# Mutating a minibinder against a MarR family regulator

The target is a MarR family DNA-binding transcriptional regulator from Dehalogenimonas.

Target sequence: MIEDNQFPRVAETDLIFLLFRARQSIYRVSEHEASRCGVTLEQATVMRLIEANAEISIENICRIMIREHHTITSLIARMVKNGLVTVTKGARGKISLALTPKGDEILGKMNSTKNRGGGVSILSDLERRRLAHYLQKITKHALQEAGRLEDYDIPGGPGDKIPED

Starting minibinder, 82 residues: DEDDEETDKVMDRLYDALDEISKSDDEELRKRANSLSSAVLYIYPVALRRGKAEGGSPQDAIYNILKEESEDNAELFKEIMS

Predicted complex (target, then binder):
């Protein structure tokens, strides 16, 4: 018997292109806002991470951004030179990061634009929790295939648990 | 300023070498490199100020501060910049 297919299948390559398109469209908006404020998108991302978690570690930034340690320290060094971030020695030799008043002001300008949320605010809470799970699942698999899971995994982070419906 | 330019060159050389180390299979070497790059972040502004005041090079100033705080970081920095 020929089965009726009421729902079109989504090929793996189609899903990869959808992920790319979603990323590109969201990043295009975010990049525009960062540029208007005189910072790069990567600088804006680091500033948001510092704001969201006081004294976030360089290691956590690397894990979240999936970037090599020296890439992140180089980026931060430039942000220090430009007066956006301060770096101090914390307990047991750990690096402490904080936004300067200039960094806070720039971040406040970016957050005050009408185009906040980058399109994901159109999803319901359940849809966001489910999507986070799928994205984390894909990310962990890709990191494992690259042999980098221990370098960049965020155990217990957003999407690790299957949302209840 | 020319002193800022020399400092930028030192930092560029350091980050180029760290990029090569990141490709290494030697996990212990990668951990040492990460420790060094973190330490240089907070040492760099102090080293630049000392270099200008004392007339030494930025590279020597960074090395001297690293040696005071961590022999391992100082040794790796010296090896990288040699």

The site combines a helical stretch of the target, from H69 to K81, with neighboring strands. Binder helix 1 meets target H70, T73, S74 and K81. Helix 2 lies against target H69, T73, I76 and A77 and reaches strand residues K89 and I95, while helix 3 adds a salt bridge to K89.

All structures and effects on binding described here are computed, not measured. Each candidate is built from the running best, initially the starting design, and mutations always refer to the binder.

## 1. S37Q/Y42A

In helix 2, S37 hydrogen-bonds to target H69 and touches T73, while Y42 rests on target K89 and I95. S37Q/Y42A gives a large predicted loss.

The candidate cannot be placed reliably on the target. Glutamine may be too long for its space, and alanine gives up a broad aromatic surface, but their effects cannot be separated.

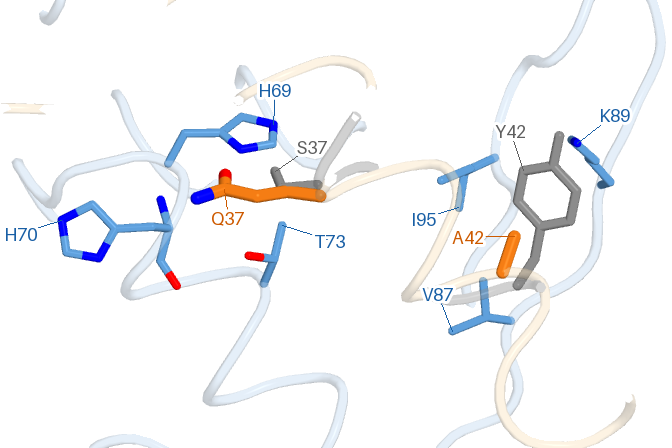
S37Q/Y42A near target H69, H70, T73, V87, K89 and I95, with old side chains gray, new ones orange and target residues blue. These views use one predicted model apiece and draw its polar contacts as dashes; a bond that most other predictions lack is treated as absent in the text.

## 2. E69Y

E69Y replaces the helix 3 glutamate that forms a salt bridge with target K89. It is computed to be unfavorable.

No dependable binding geometry emerges. Tyrosine has no negative charge to offer the lysine, which probably accounts for the result.

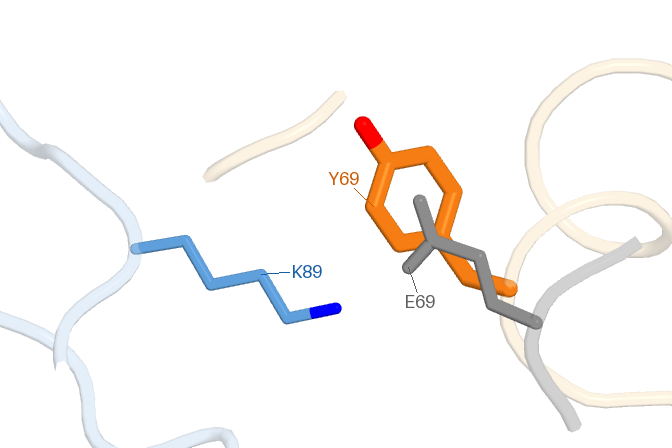
E69Y beside target K89.

## 3. E69T

E69T exchanges the same partner of target K89 for a small polar residue. The calculation disfavors it.

Placement is again uncertain. Since a large and a small uncharged residue both fall short, charge seems to matter more here than size.

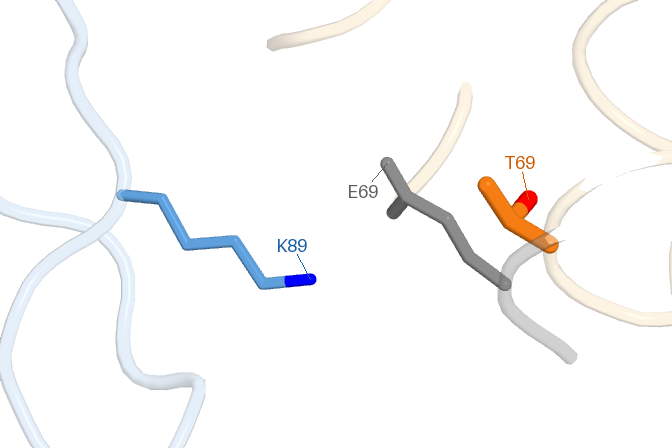
E69T beside target K89.

## 4. L18S/L41K

L18S/L41K alters two leucines: L18 in helix 1 leans on target H70, and L41 in helix 2 covers target T73, I76 and A77. The pair is predicted to be strongly deleterious.

The complex cannot be modelled with confidence. Serine offers less apolar surface, and lysine would bring charge onto a largely hydrophobic patch, so either could be responsible.

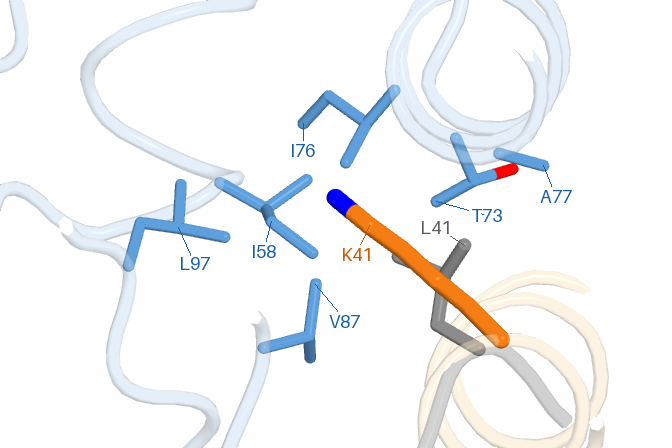
L41K laid onto the earlier design's pose, with target I58, T73, I76, A77, V87 and L97.

## 5. P45A

P45A replaces a helix 2 proline that has no consistent contact with the target. The result is a large predicted gain, and this candidate becomes the running best.

A45 settles against target V80 and V87, and the binder's neighboring Y44 now meets target A77. Proline lacks the backbone amide hydrogen that helices use for hydrogen bonding. Alanine plausibly allows a more regular helix, bringing this whole turn against the target.

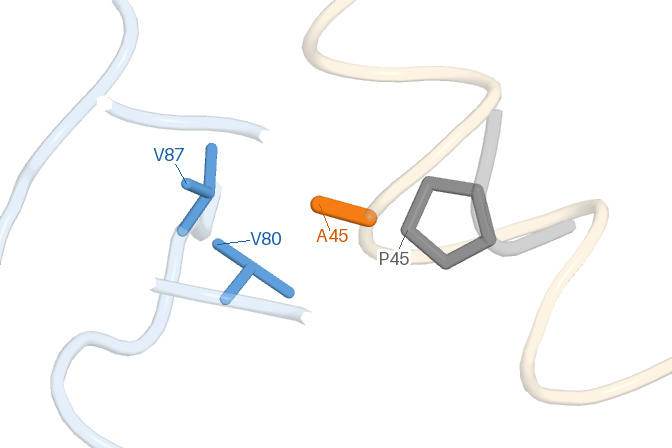
P45A with target V80 and V87, the old binder laid onto the new pose.

## 6. R49Y

Farther along helix 2, R49 only grazes target V80 and K81. R49Y is strongly disfavored by the calculation.

The model yields no trustworthy arrangement, and arginine's faint contacts do not explain so large an effect. A rigid ring may be harder to accommodate than a flexible chain.

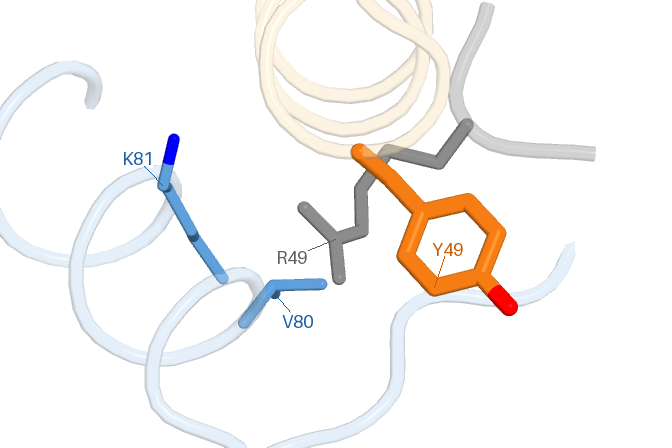
R49Y near target V80 and K81.

## 7. L18R/E69N

L18R/E69N changes the leucine against target H70 and the glutamate paired with target K89. A large predicted loss follows.

The binder's position is left unresolved. Removing the charge of E69 probably contributes, as in candidates 2 and 3, but the share due to L18R is unknown.

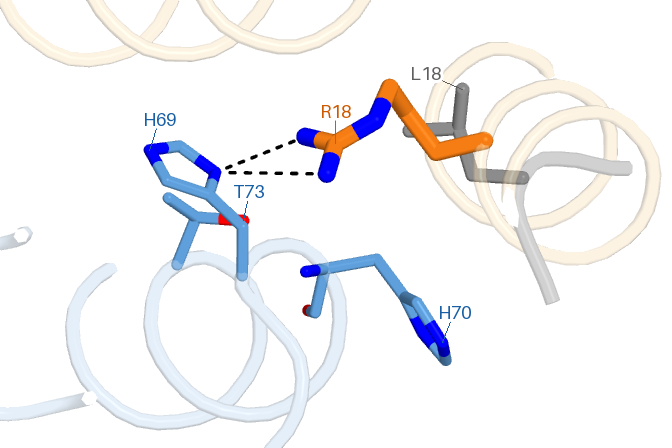
L18R near target H69, H70 and T73.

## 8. Y15L

Y15 in helix 1 lies across target T73 and S74. Y15L is computed to be highly unfavorable.

Leucine retains only the contact with target S74. Binder L18 and D19 also stop packing against target H70, and binder A45 loses target V80. A branched, wholly apolar side chain may suit this polar patch poorly and disturb how the helices sit.

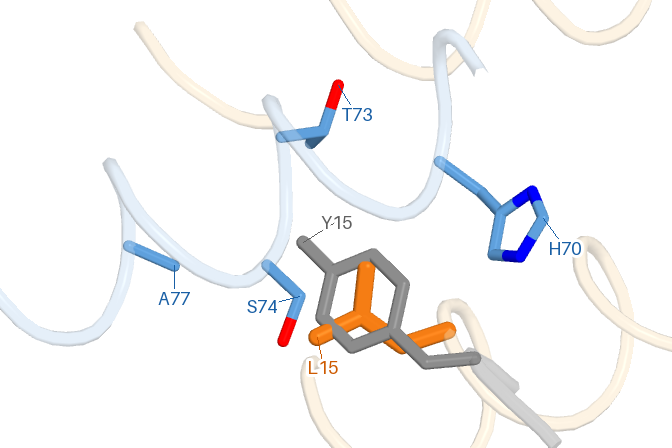
Y15L with target H70, T73, S74 and A77.

## 9. N34E/Y42F

In the running best, helix 2 residue N34 touches target H69, and Y42 contacts target T88, K89 and I95. N34E/Y42F is predicted to be strongly deleterious.

E34 still touches target H69, while F42 keeps target T88 and K89 and trades I95 for V87. These modest changes do not explain the outcome. The added charge, the missing hydroxyl or both could be at fault.

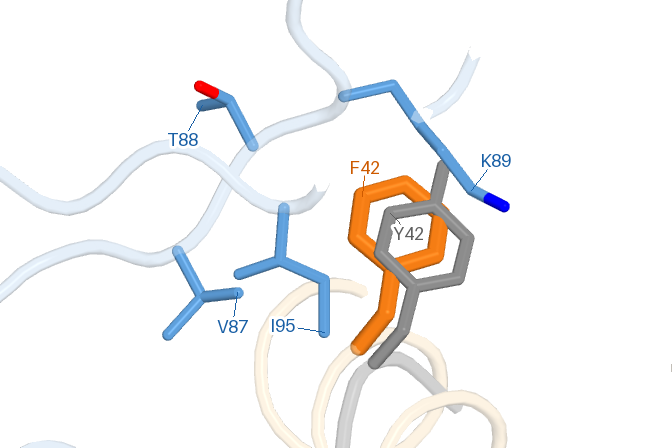
Y42F with target V87, T88, K89 and I95.

## 10. L41R

L41R replaces only the leucine covering target T73, I76 and A77. It produces a large predicted loss.

No convincing bound arrangement is found. Burying a charged group away from water is costly, a likely explanation that also fits the lysine in candidate 4.

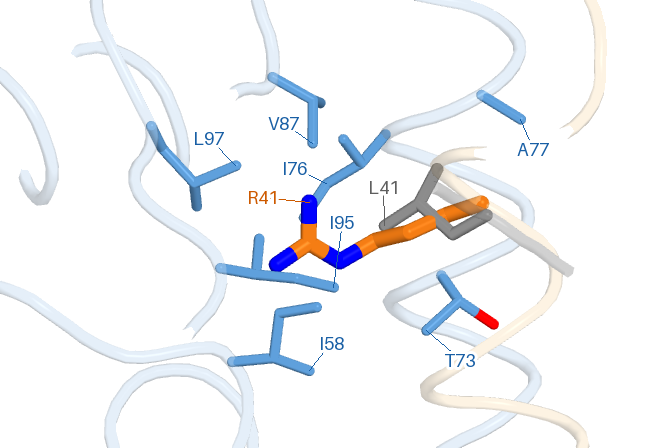
L41R laid onto the earlier design's pose, with target I58, T73, I76, A77, V87, I95 and L97.

## 11. Y44W/A45Y

Y44W/A45Y enlarges two helix 2 neighbors: Y44, which meets target A77, and A45, which meets target V80 and V87. The calculation strongly disfavors the pair.

The candidate has no well-defined position on the target. Crowding is a reasonable guess, although neither mutation is tested alone.

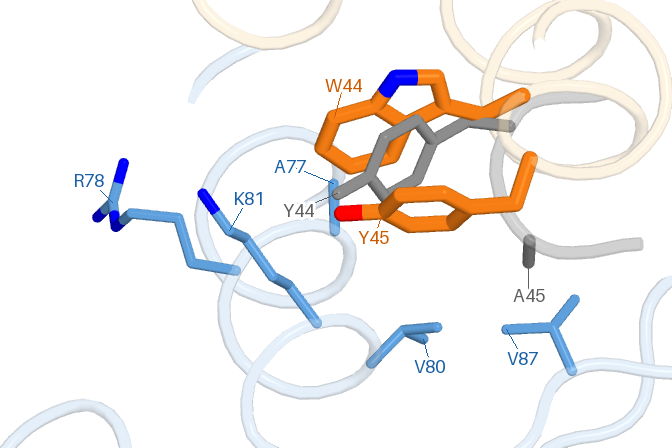
Y44W/A45Y laid onto the earlier design's pose, with target A77, R78, V80, K81 and V87.

## 12. S38T/A47L

In helix 2, S38 hydrogen-bonds to target H69, while A47 makes no lasting target contact. S38T/A47L is computed to be highly favorable and joins P45A in the running best.

T38 keeps the hydrogen bond and also touches target I95, as suits a residue that adds a methyl group to serine. L47 still has no regular partner on the target. Elsewhere, binder Y15 gains a hydrogen bond to the backbone of target T73, and binder L48 meets target V80 and K81, though A45 loses its contact with V80. L47 might adjust the binder's own packing, but neither mutation can be credited alone.

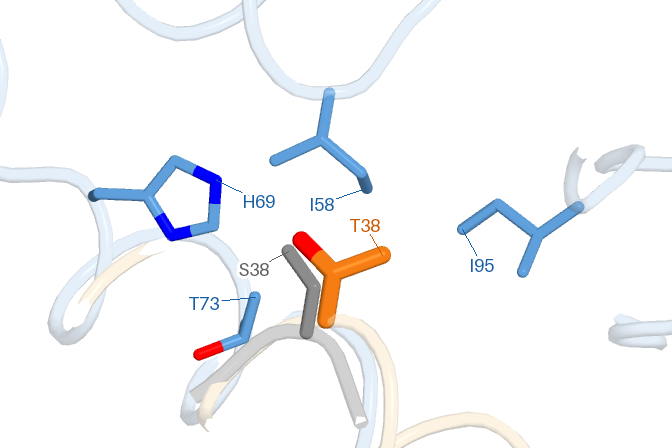
S38T with target I58, H69, T73 and I95.

## 13. K9R

K9R changes a helix 1 lysine with no persistent target contact. It is predicted to be roughly neutral and is not carried forward.

Arginine finds no stable partner on the target either. Keeping the same charge outside the interface presumably changes little.

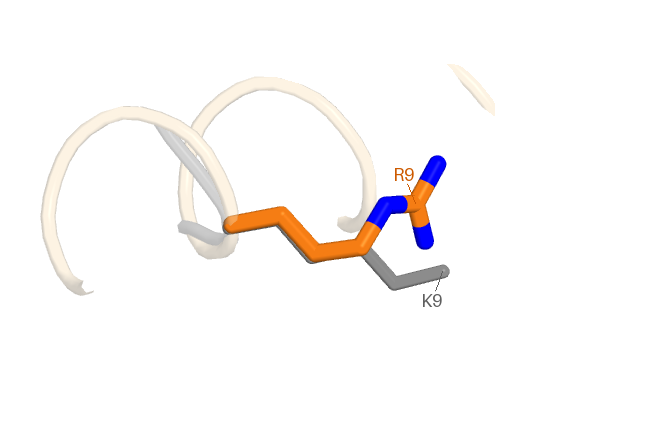
K9R, with no target residue close enough to be drawn.

## 14. Y15F/S37R

Binder Y15 now rests on target T73 and S74 and bonds to the T73 backbone, while binder S37 hydrogen-bonds to target H69 and T73. Y15F/S37R brings a large predicted loss.

Those hydrogen bonds vanish and the binder shifts, leaving F15 against target H70 and T73, and R37 against target H69. Binder D8 switches its salt bridge from target K81 to R78, and binder D4 takes over K81. Binder L41 gains target I58, while L18 loses target H70. The new contacts apparently cannot offset the missing hydroxyls or arginine's bulk.

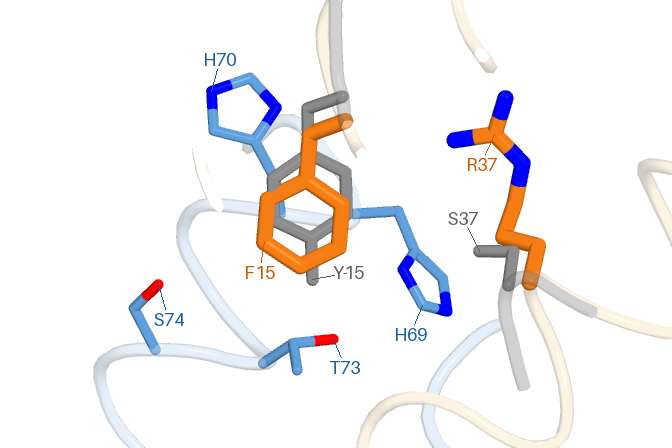
Y15F/S37R with target H69, H70, T73 and S74, the old binder laid onto the new pose.

## 15. K9R/Y15S

K9R/Y15S combines the change outside the interface with replacement of the tyrosine on target T73 and S74. The pair is predicted to be about neutral, so the running best stays.

R9 again has no stable target contact, but S15 hydrogen-bonds to target S74. Since K9R alone changes little, serine seems able to stand in for tyrosine. Together with the leucine and phenylalanine candidates, this suggests that a hydroxyl may matter more here than a ring.

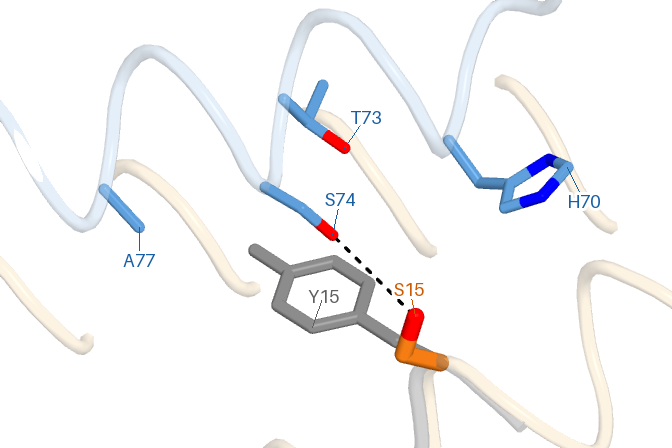
Y15S with target H70, T73, S74 and A77.

## The final design

The overall best is candidate 12, carrying S38T/P45A/A47L, with a large predicted gain over the start and a confidently modelled interface.

Final sequence: DEDDEETDKVMDRLYDALDEISKSDDEELRKRANSLSTAVLYIYAVLLRRGKAEGGSPQDAIYNILKEESEDNAELFKEIMS

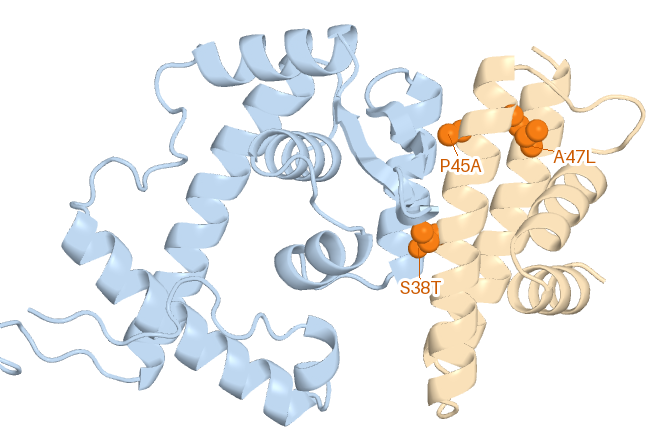
The final complex, with the target pale blue, the binder pale orange and the S38T/P45A/A47L side chains as orange spheres.

## What this target wants from a binder

The predictions favor an interface centered on binder helix 2, with hydrophobic L41 over target T73, I76, A77 and V87. Alanine is preferred to proline at position 45, and Y42, Y44 and L48 extend the packing around it. Small hydroxyl residues at 37 and 38 bond to target H69, with T38 favored in combination with L47.

Around this center, the predictions favor a hydroxyl-bearing residue at binder position 15 and glutamate at 69, opposite target K89. The best model also keeps binder L18 and D19 on target H70, D8 paired with target K81, and R49 bonded to the backbone of target V87.

The calculations argue against positive charge at binder position 41, loss of the acid at 69, leucine at 15 and tyrosine at 49. Bulkier residues at 37, 44 and 45 and the replacements tried at 18, 34 and 42 also look risky, though that evidence comes only from paired mutations.